The target was a leucine rich repeat variant from Pseudomonadota.

Target sequence: MSESSVTPTAEQIRAYKARELDDRLALALAVEPDEVTRHLIVFEEQWMQVRCYFARRLDLRPGEVDAFLADDDHVIRLCVAKRQDLSPEQIARCVADRDPNVRHAIARHPGLTEAQRAGLADDEDEIVRQAAARGPREMRTRQRPDQAVLVR

Starting minibinder sequence: SAEEIGEDLKKELASKIKDPDDREEFIYKALNLIRSYEKNKESGFFTPEDLYALIKDYFLSIVNN

Backbone model:
């Protein structure tokens, strides 16, 4: 069984970037995107809307979550910051995030250690301190849909 | 302006969310989308229509789950 390549060729990147926005949105919302498409959206996509929709998928892989947590735009990092399945390492990245909105998002995560919660209760930003003081968010037992609703 | 329309949309949709935790989460996401739009609007990859769609879509993801 051959492993699929996740590194697209220059030609594949050019072909992807030639697609119109609606076409890219359809790829991001596809039931089972192929490996090359996943890579292109995670690492090559410029449209905020496409990145946001993909980052909100329930079926993201751990490496894709890591990539979104490293995104320069804090809105993309926010898309994954509230996932219930974050690893301790991913939680720690959010706790140390430079943007107070990401720290706010993680401050009620049920996976926080008491030390992390105590640190956030002393955060420089009031919204983070207030979130930390409220305690862990109640865990949801139902799954959300894998795809965002397109409202154009 | 697109920012003003986004703020109005946020206020309208927030008023329809009954759970206080969900409402707070929505308000924060919408504010951050508007701020990201302000930072990125000249890039050519983040339009006013994209902003409105993202706010509405996030609202629907909250109320439909």
């Amino acid at each position: 069984m051959s492993e699929s390549s996740v590194t697209p060729t220059a030609e594949q990147i050019r072909a992807y970037k030639a697609r119109e926005l609606d076409d890219r949105l359809a790829l991001a919302l596809a039931v089972e995107p192929d490996e090359v498409t996943r890579h292109l959206i995670v690492f090559e996509e410029q449209w905020m809307q496409v990145r946001c929709y993909f980052a909100r998928r329930l079926d993201l892989r751990p490496g894709e979550v890591d990539a979104f947590l490293a995104d320069d735009d804090h809105v993309i990092r926010l898309c994954v910051a509230k996932r219930q399945d974050l690893s301790p390492e991913q939680i720690a990245r959010c706790v140390a995030d430079r943007d107070p909105n990401v720290r706010h998002a993680i401050a009620r995560h049920p996976g926080l250690t008491e030390a992390q919660r105590a640190g956030l209760a002393d955060d420089e930003d009031e919204i983070v301190r207030q979130a930390a003081a409220r305690g862990p968010r109640e865990m949801r037992t139902r799954q959300r849909p894998d795809q965002a609703v397109l409202v154009r | 302006s697109a920012e003003e329309i986004g703020e109005d949309l946020k206020k309208e949709l927030a008023s329809k969310i009954k759970d206080p935790d969900d409402r707070e989460e929505f308000i924060y996401k919408a504010l951050n989308l508007i701020r990201s739009y302000e930072k990125n609007k000249e890039s050519g990859f983040f339009t006013p229509e994209d902003l409105y769609a993202l706010i509405k879509d996030y609202f629907l993801s909250i109320v439909n789950n």

Every structure here, like every gain, loss and tie, was computed rather than measured.

The first design made two edits, F46Y/A53G. F46, in the binder's loop between helices 2 and 3, rested against target M48, while A53 in helix 3 only grazed target Q49, Y53 and V151. The predicted consequence for complex formation was a large gain, and this became the running best. Y46 still lay against M48, and new salt bridges joined binder D22 to target R152 and binder D57 to target R144. The local contacts hardly explained the gain, and neither edit could be credited alone.

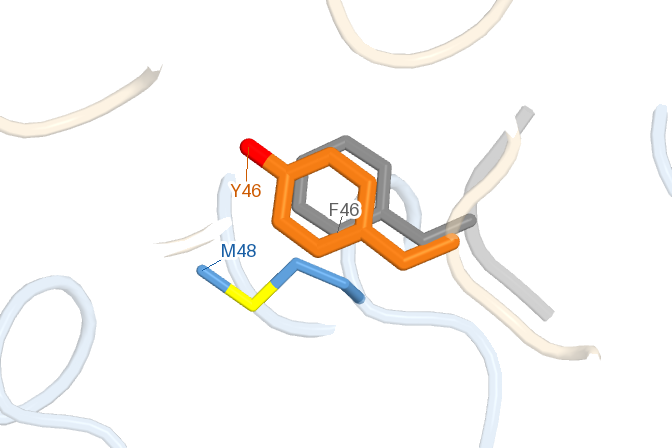
F46Y beside target M48, with the old side chain in gray, the new one in orange and the target in blue. Only one of the repeated predictions is pictured each time, with dashes for its possible hydrogen bonds; the discussion ignores those that don't recur across predictions.

Next came K29F in helix 2, where the lysine sat close to another positive charge, target R56. The prediction was that it strengthened binding, so it was carried forward. F29 settled against target V75, L78 and C79. The edit probably both relieved charge repulsion and gave a hydrophobic patch a suitable partner.

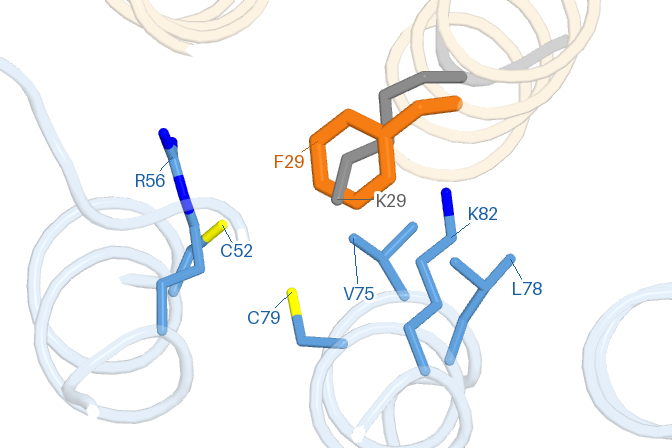
K29F among target R56, V75, L78 and C79.

E25R/F45N replaced a helix 2 glutamate that paired with target R142, along with a loop phenylalanine that leaned on target Q46 and W47 and shared a backbone hydrogen bond with M48. The running best was expected to remain the better binder by far. R25 landed near the positively charged target R137 and R140, while N45 made little contact. Either repulsion or lost packing could have been responsible.

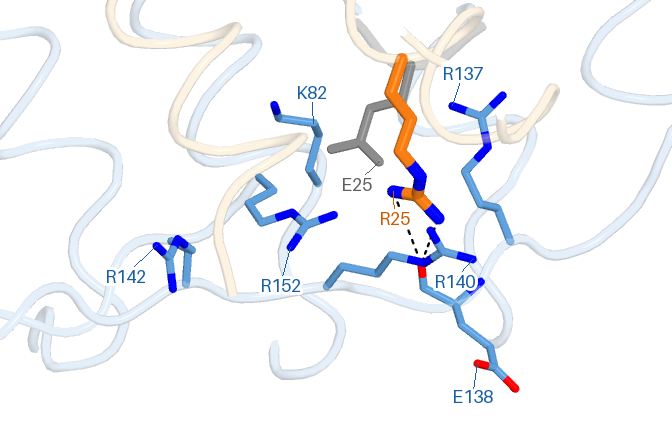
E25R with target R137, R140 and R142.

L54Y enlarged a helix 3 leucine nestled against target Q49, C52 and Y53. The computed outcome for binding was a steep decline. The tyrosine touched target M48 and Y53 but no longer Q49 or C52, suggesting that its long, flat ring fitted poorly into the space leucine had occupied.

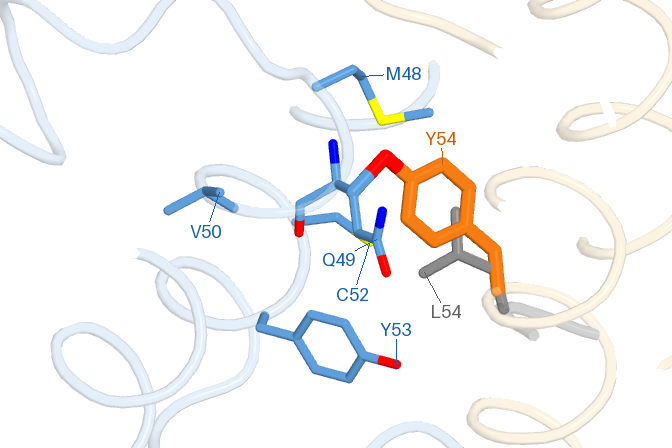
L54Y among target M48, Q49, C52 and Y53.

S36Y changed a small helix 2 residue that hydrogen-bonded to target D73. With it in place, the binder was predicted to fall far short of the running best. Y36 kept that bond and added packing against target M48 and V75, but binder F45 lost its backbone bond to M48. The extra bulk may have nudged the loop out of position.

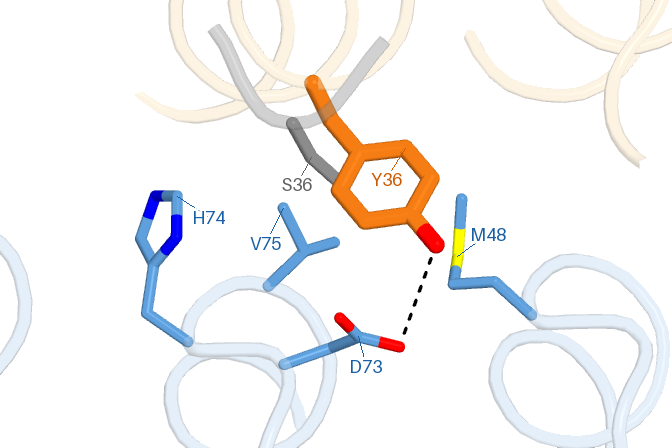
S36Y with target M48, D73 and V75.

D57L removed a helix 3 aspartate that lay against target Y53 and formed salt bridges with R56 and R144. In modelled binding, the variant was severely impaired. Leucine still touched target Y53 and R144 and reached V151, but hydrophobic contact apparently could not replace a negative charge between the arginines.

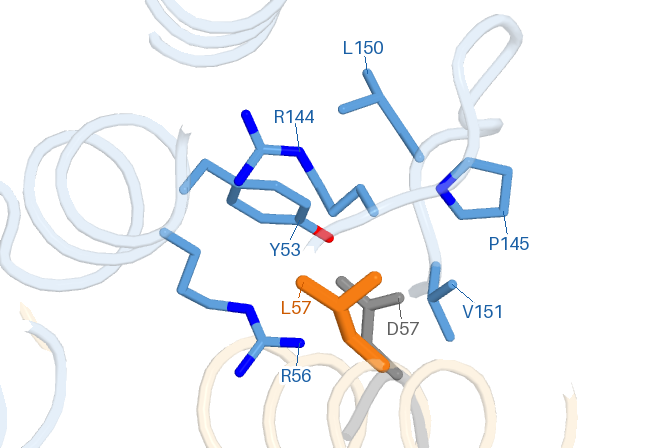
D57L with target Y53, R56, R144 and V151.

K39P put proline into helix 2, replacing a lysine that hydrogen-bonded to target H74. The predicted effect on complex formation was a large loss. P39 made no lasting contact, and nearby binder R35 let go of target H74 and D99. Proline lacks the backbone hydrogen a helix relies on, so it may have distorted this stretch.

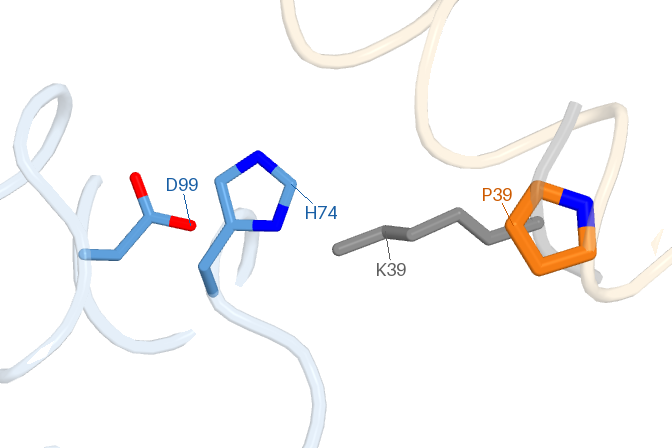
K39P near target H74 and D99.

F45R/L60R introduced arginines at the loop position touching target Q46, W47 and M48, and at a helix 3 leucine touching target L150. The expectation was that the pair greatly weakened binding. R45 stayed against target W47, but its backbone bonded to Q49 instead of M48, while R60 met target P145 and V151. A shifted loop or added positive charge near an arginine-rich surface could have been at fault.

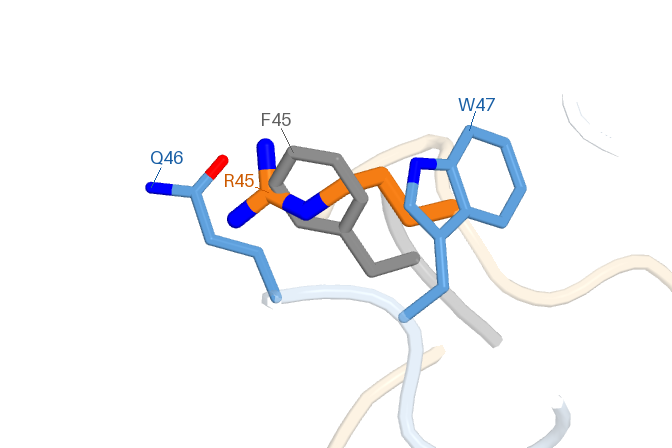
F45R beside target Q46 and W47.

N32S shortened a helix 2 asparagine that hydrogen-bonded to target H74 and N101 and touched L78. The running best was outperformed in predicted binding, and this design took its place. Serine kept the hydrogen bonds, while binder E24 gained contact with target H104 and binder L33 with target V75. The smaller side chain probably let the helix sit more snugly.

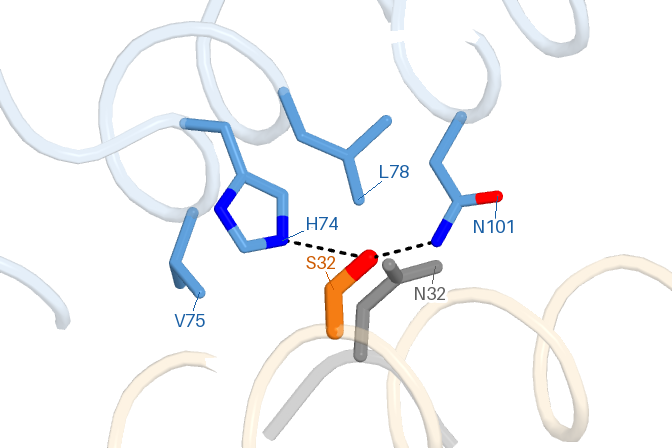
N32S with target H74, L78 and N101.

D57Y returned to the binder aspartate between target R56 and R144, this time with an aromatic ring. The modelled result was a decline in binding. Y57 lay against target Y53, R56, P145 and L150 but could form no salt bridges. As with leucine, packing seemed a poor trade for charge.

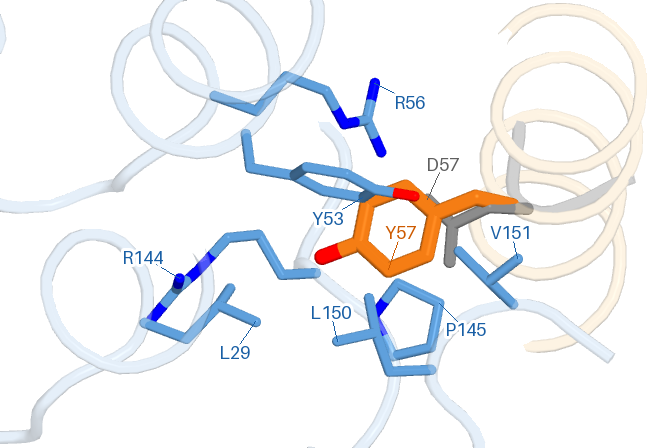
D57Y among target Y53, R56, R144, P145 and L150.

E24Q neutralized a helix 2 glutamate that formed a salt bridge with target R134 and a hydrogen bond with H104. With this edit, the binder was predicted to underperform the running best. Q24 hydrogen-bonded to R134 and lost H104. Because the two side chains are so alike in shape, the missing charge was the likely cause.

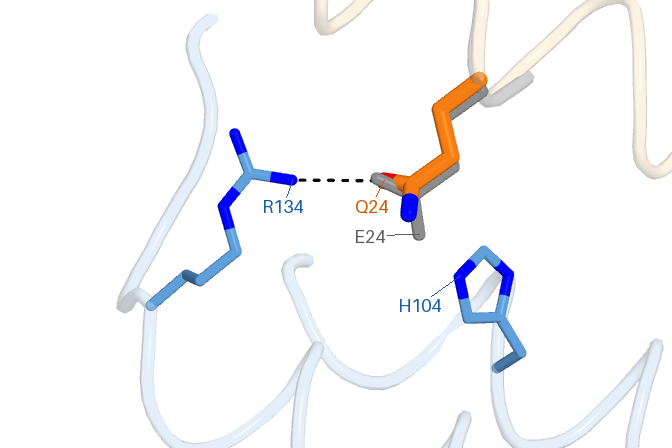
E24Q with target H104 and R134.

Y58W swapped aromatics in helix 3, where the tyrosine rested on target R56 and R142 and hydrogen-bonded to K82. Predicted binding was impaired. Tryptophan kept the arginine contacts and reached target C79, but the K82 bond disappeared, as did the contact between binder L54 and target C52. Tyrosine's hydroxyl and smaller ring probably suited the site better.

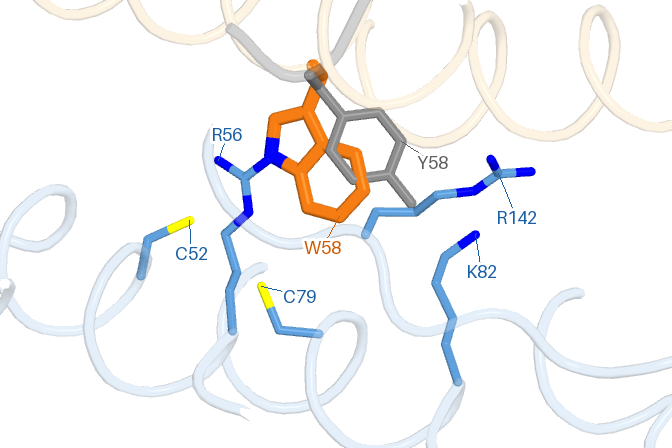
Y58W among target R56, C79, K82 and R142.

F45Y added a hydroxyl to the binder's loop ring lying against target Q46 and W47. It made essentially no difference to computed complex formation and was not kept. Y45 preserved the packing and the backbone bond to target M48, and added a hydrogen bond to Q46. Either aromatic ring seemed able to do the job.

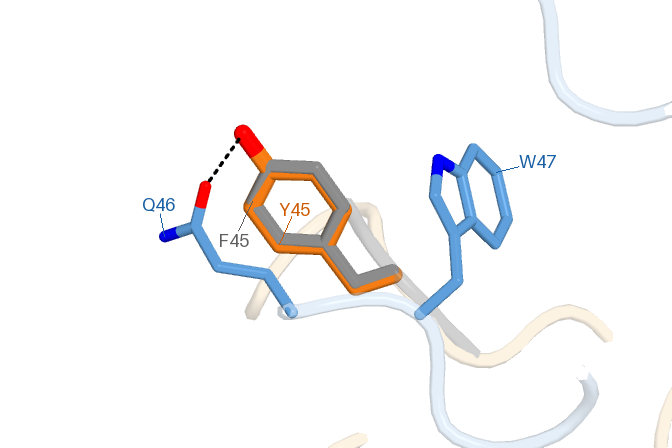
F45Y beside target Q46 and W47.

F29Y/D50M altered the helix 2 ring seated on target C52, V75, L78 and C79, plus a helix 3 aspartate bonded to target Q49 and R152. The prediction was that binding stayed about the same, so the running best stood. Y29 only skimmed the hydrophobic patch, while M50 rested against target M48 and Q49. A loss at one site may have offset a gain at the other, though neither edit was tried alone.

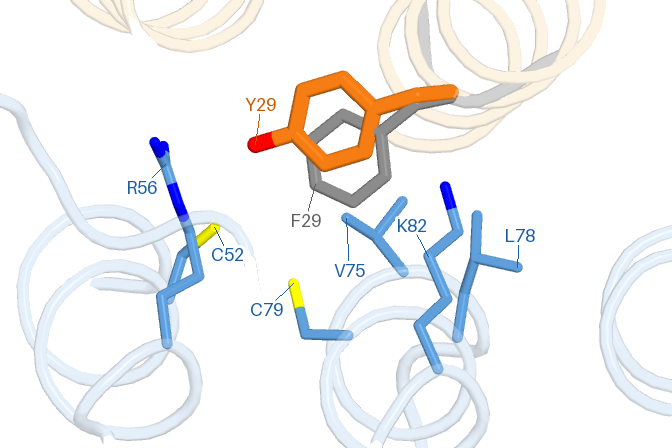
F29Y among target C52, V75, L78 and C79.

Y58H/I62L changed two helix 3 residues that touched target R142, with the tyrosine also engaging R56 and K82. The running best was predicted to remain the better binder. L62 kept its contact with R142, but H58 barely reached R56 and K82. That made the smaller histidine the likelier culprit, although a cost from I62L could not be excluded.

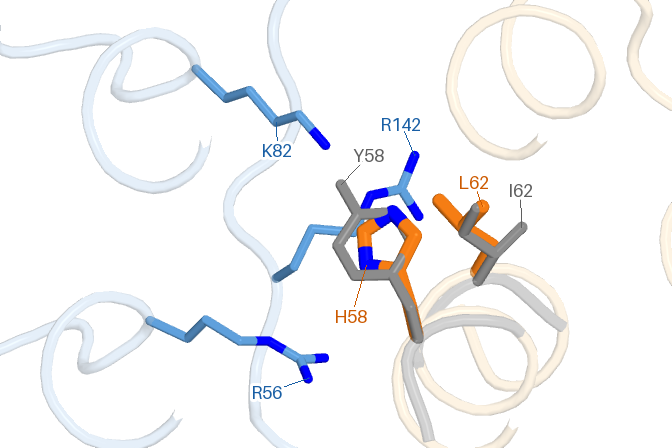
Y58H/I62L with target R56, K82 and R142.

G53A restored the original alanine in helix 3, where glycine only brushed target Y53. The computed outcome for binding was no real change, and glycine stayed. Alanine likewise made only glancing contact, with target Q49 and Y53. Glycine was apparently not essential by this stage, despite being part of the first large gain.

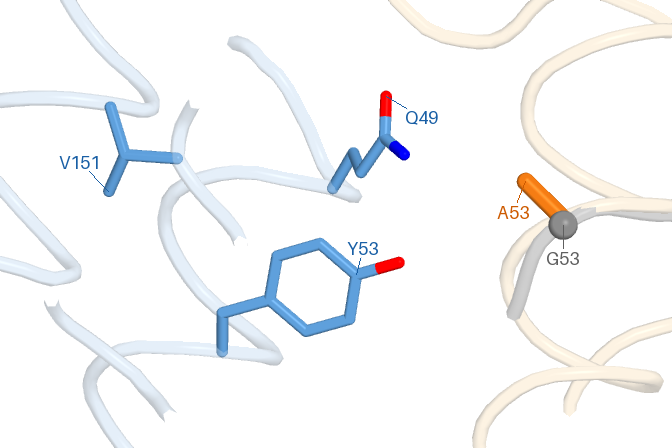
G53A near target Q49, Y53 and V151.

Y46F undid the other half of that first pair, at the loop position resting on target M48. With phenylalanine back, the binder roughly matched the running best in predicted binding, and tyrosine was retained. Either ring sat against M48, so the hydroxyl seemed dispensable. Since neither reversal mattered on its own, the source of the early gain remained unclear.

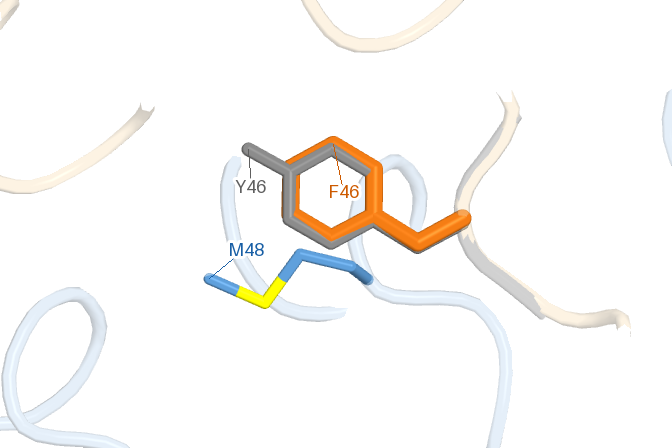
Y46F beside target M48.

N65T changed the binder's C-terminal residue, which hardly contacted target R140 and R142. In modelled binding, the variant was about unchanged, and it was not adopted. T65 formed a hydrogen bond to R142, but such a bond at a presumably flexible chain end may be worth little.

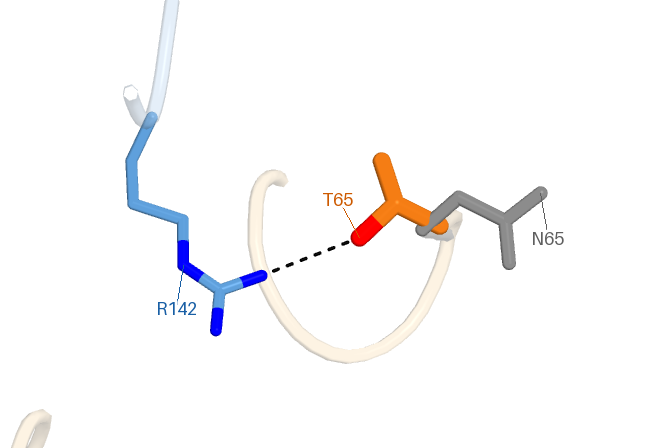
N65T beside target R142.

E25R, now on its own, reversed the charge of the helix 2 glutamate, which in the running best paired with target K82, R137 and R142. The predicted consequence for complex formation was a loss. R25 hydrogen-bonded to the backbone of target E138 and R152 but sat near R137 and R140, and binder D21 and D22 lost their contacts with R137. Trading attraction for repulsion probably outweighed the new bonds.

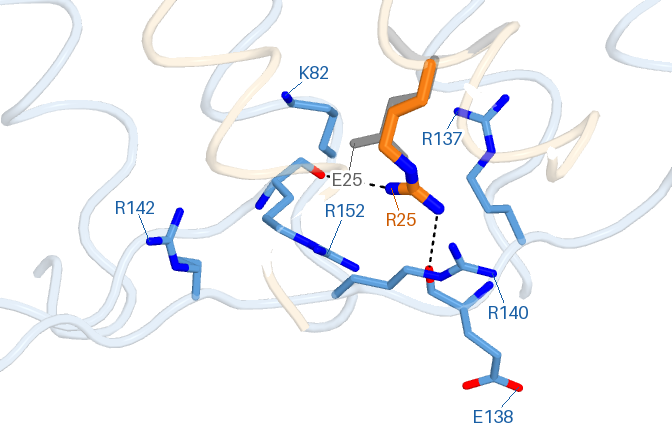
E25R among target K82, R137, E138, R140, R142 and R152.

The best design overall was K29F/N32S/F46Y/A53G, predicted to bind far better than the starting minibinder and with a confidently modelled interface.

Final sequence: SAEEIGEDLKKELASKIKDPDDREEFIYFALSLIRSYEKNKESGFYTPEDLYGLIKDYFLSIVNN

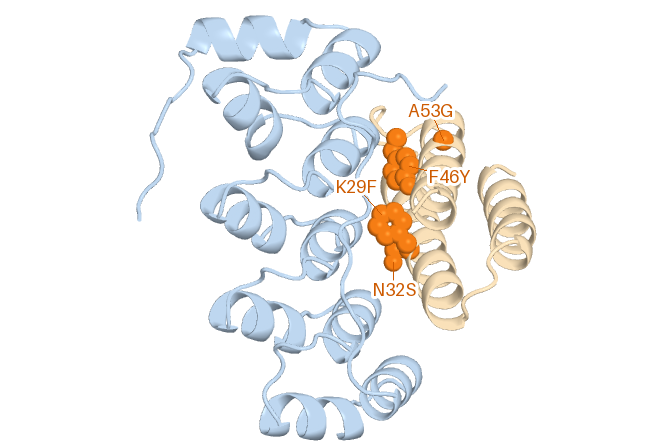
The whole final complex, with the target in pale blue, the binder in pale orange and the side chains that differ from the start as orange spheres.

The predictions favored a binder that met this target's many positive charges with acidic side chains: E24 at target R134, E25 at target K82, R137 and R142, and D57 at target R56 and R144. Binder D21 and D22 added further salt bridges, though they were never edited.

They also favored closely fitted packing. That meant phenylalanine over lysine at binder position 29, facing target V75, L78 and C79, leucine at 54 against target C52 and Y53, and tyrosine at 58, within reach of target K82. In the binder's loop, either phenylalanine or tyrosine served at 45 and 46, along target Q46 to M48. Small, polar serines suited binder positions 32 and 36, where they hydrogen-bonded to target H74, N101 and D73.

The things to avoid, by these predictions, were neutralizing or reversing the interface acids, larger rings at 36, 54 or 58, and proline at 39. Losing the ring at 45 also looked risky, although that was only seen alongside other edits. Extra contacts alone were no guarantee of stronger predicted binding, especially when they came at the expense of a salt bridge or the loop's backbone bond to target M48.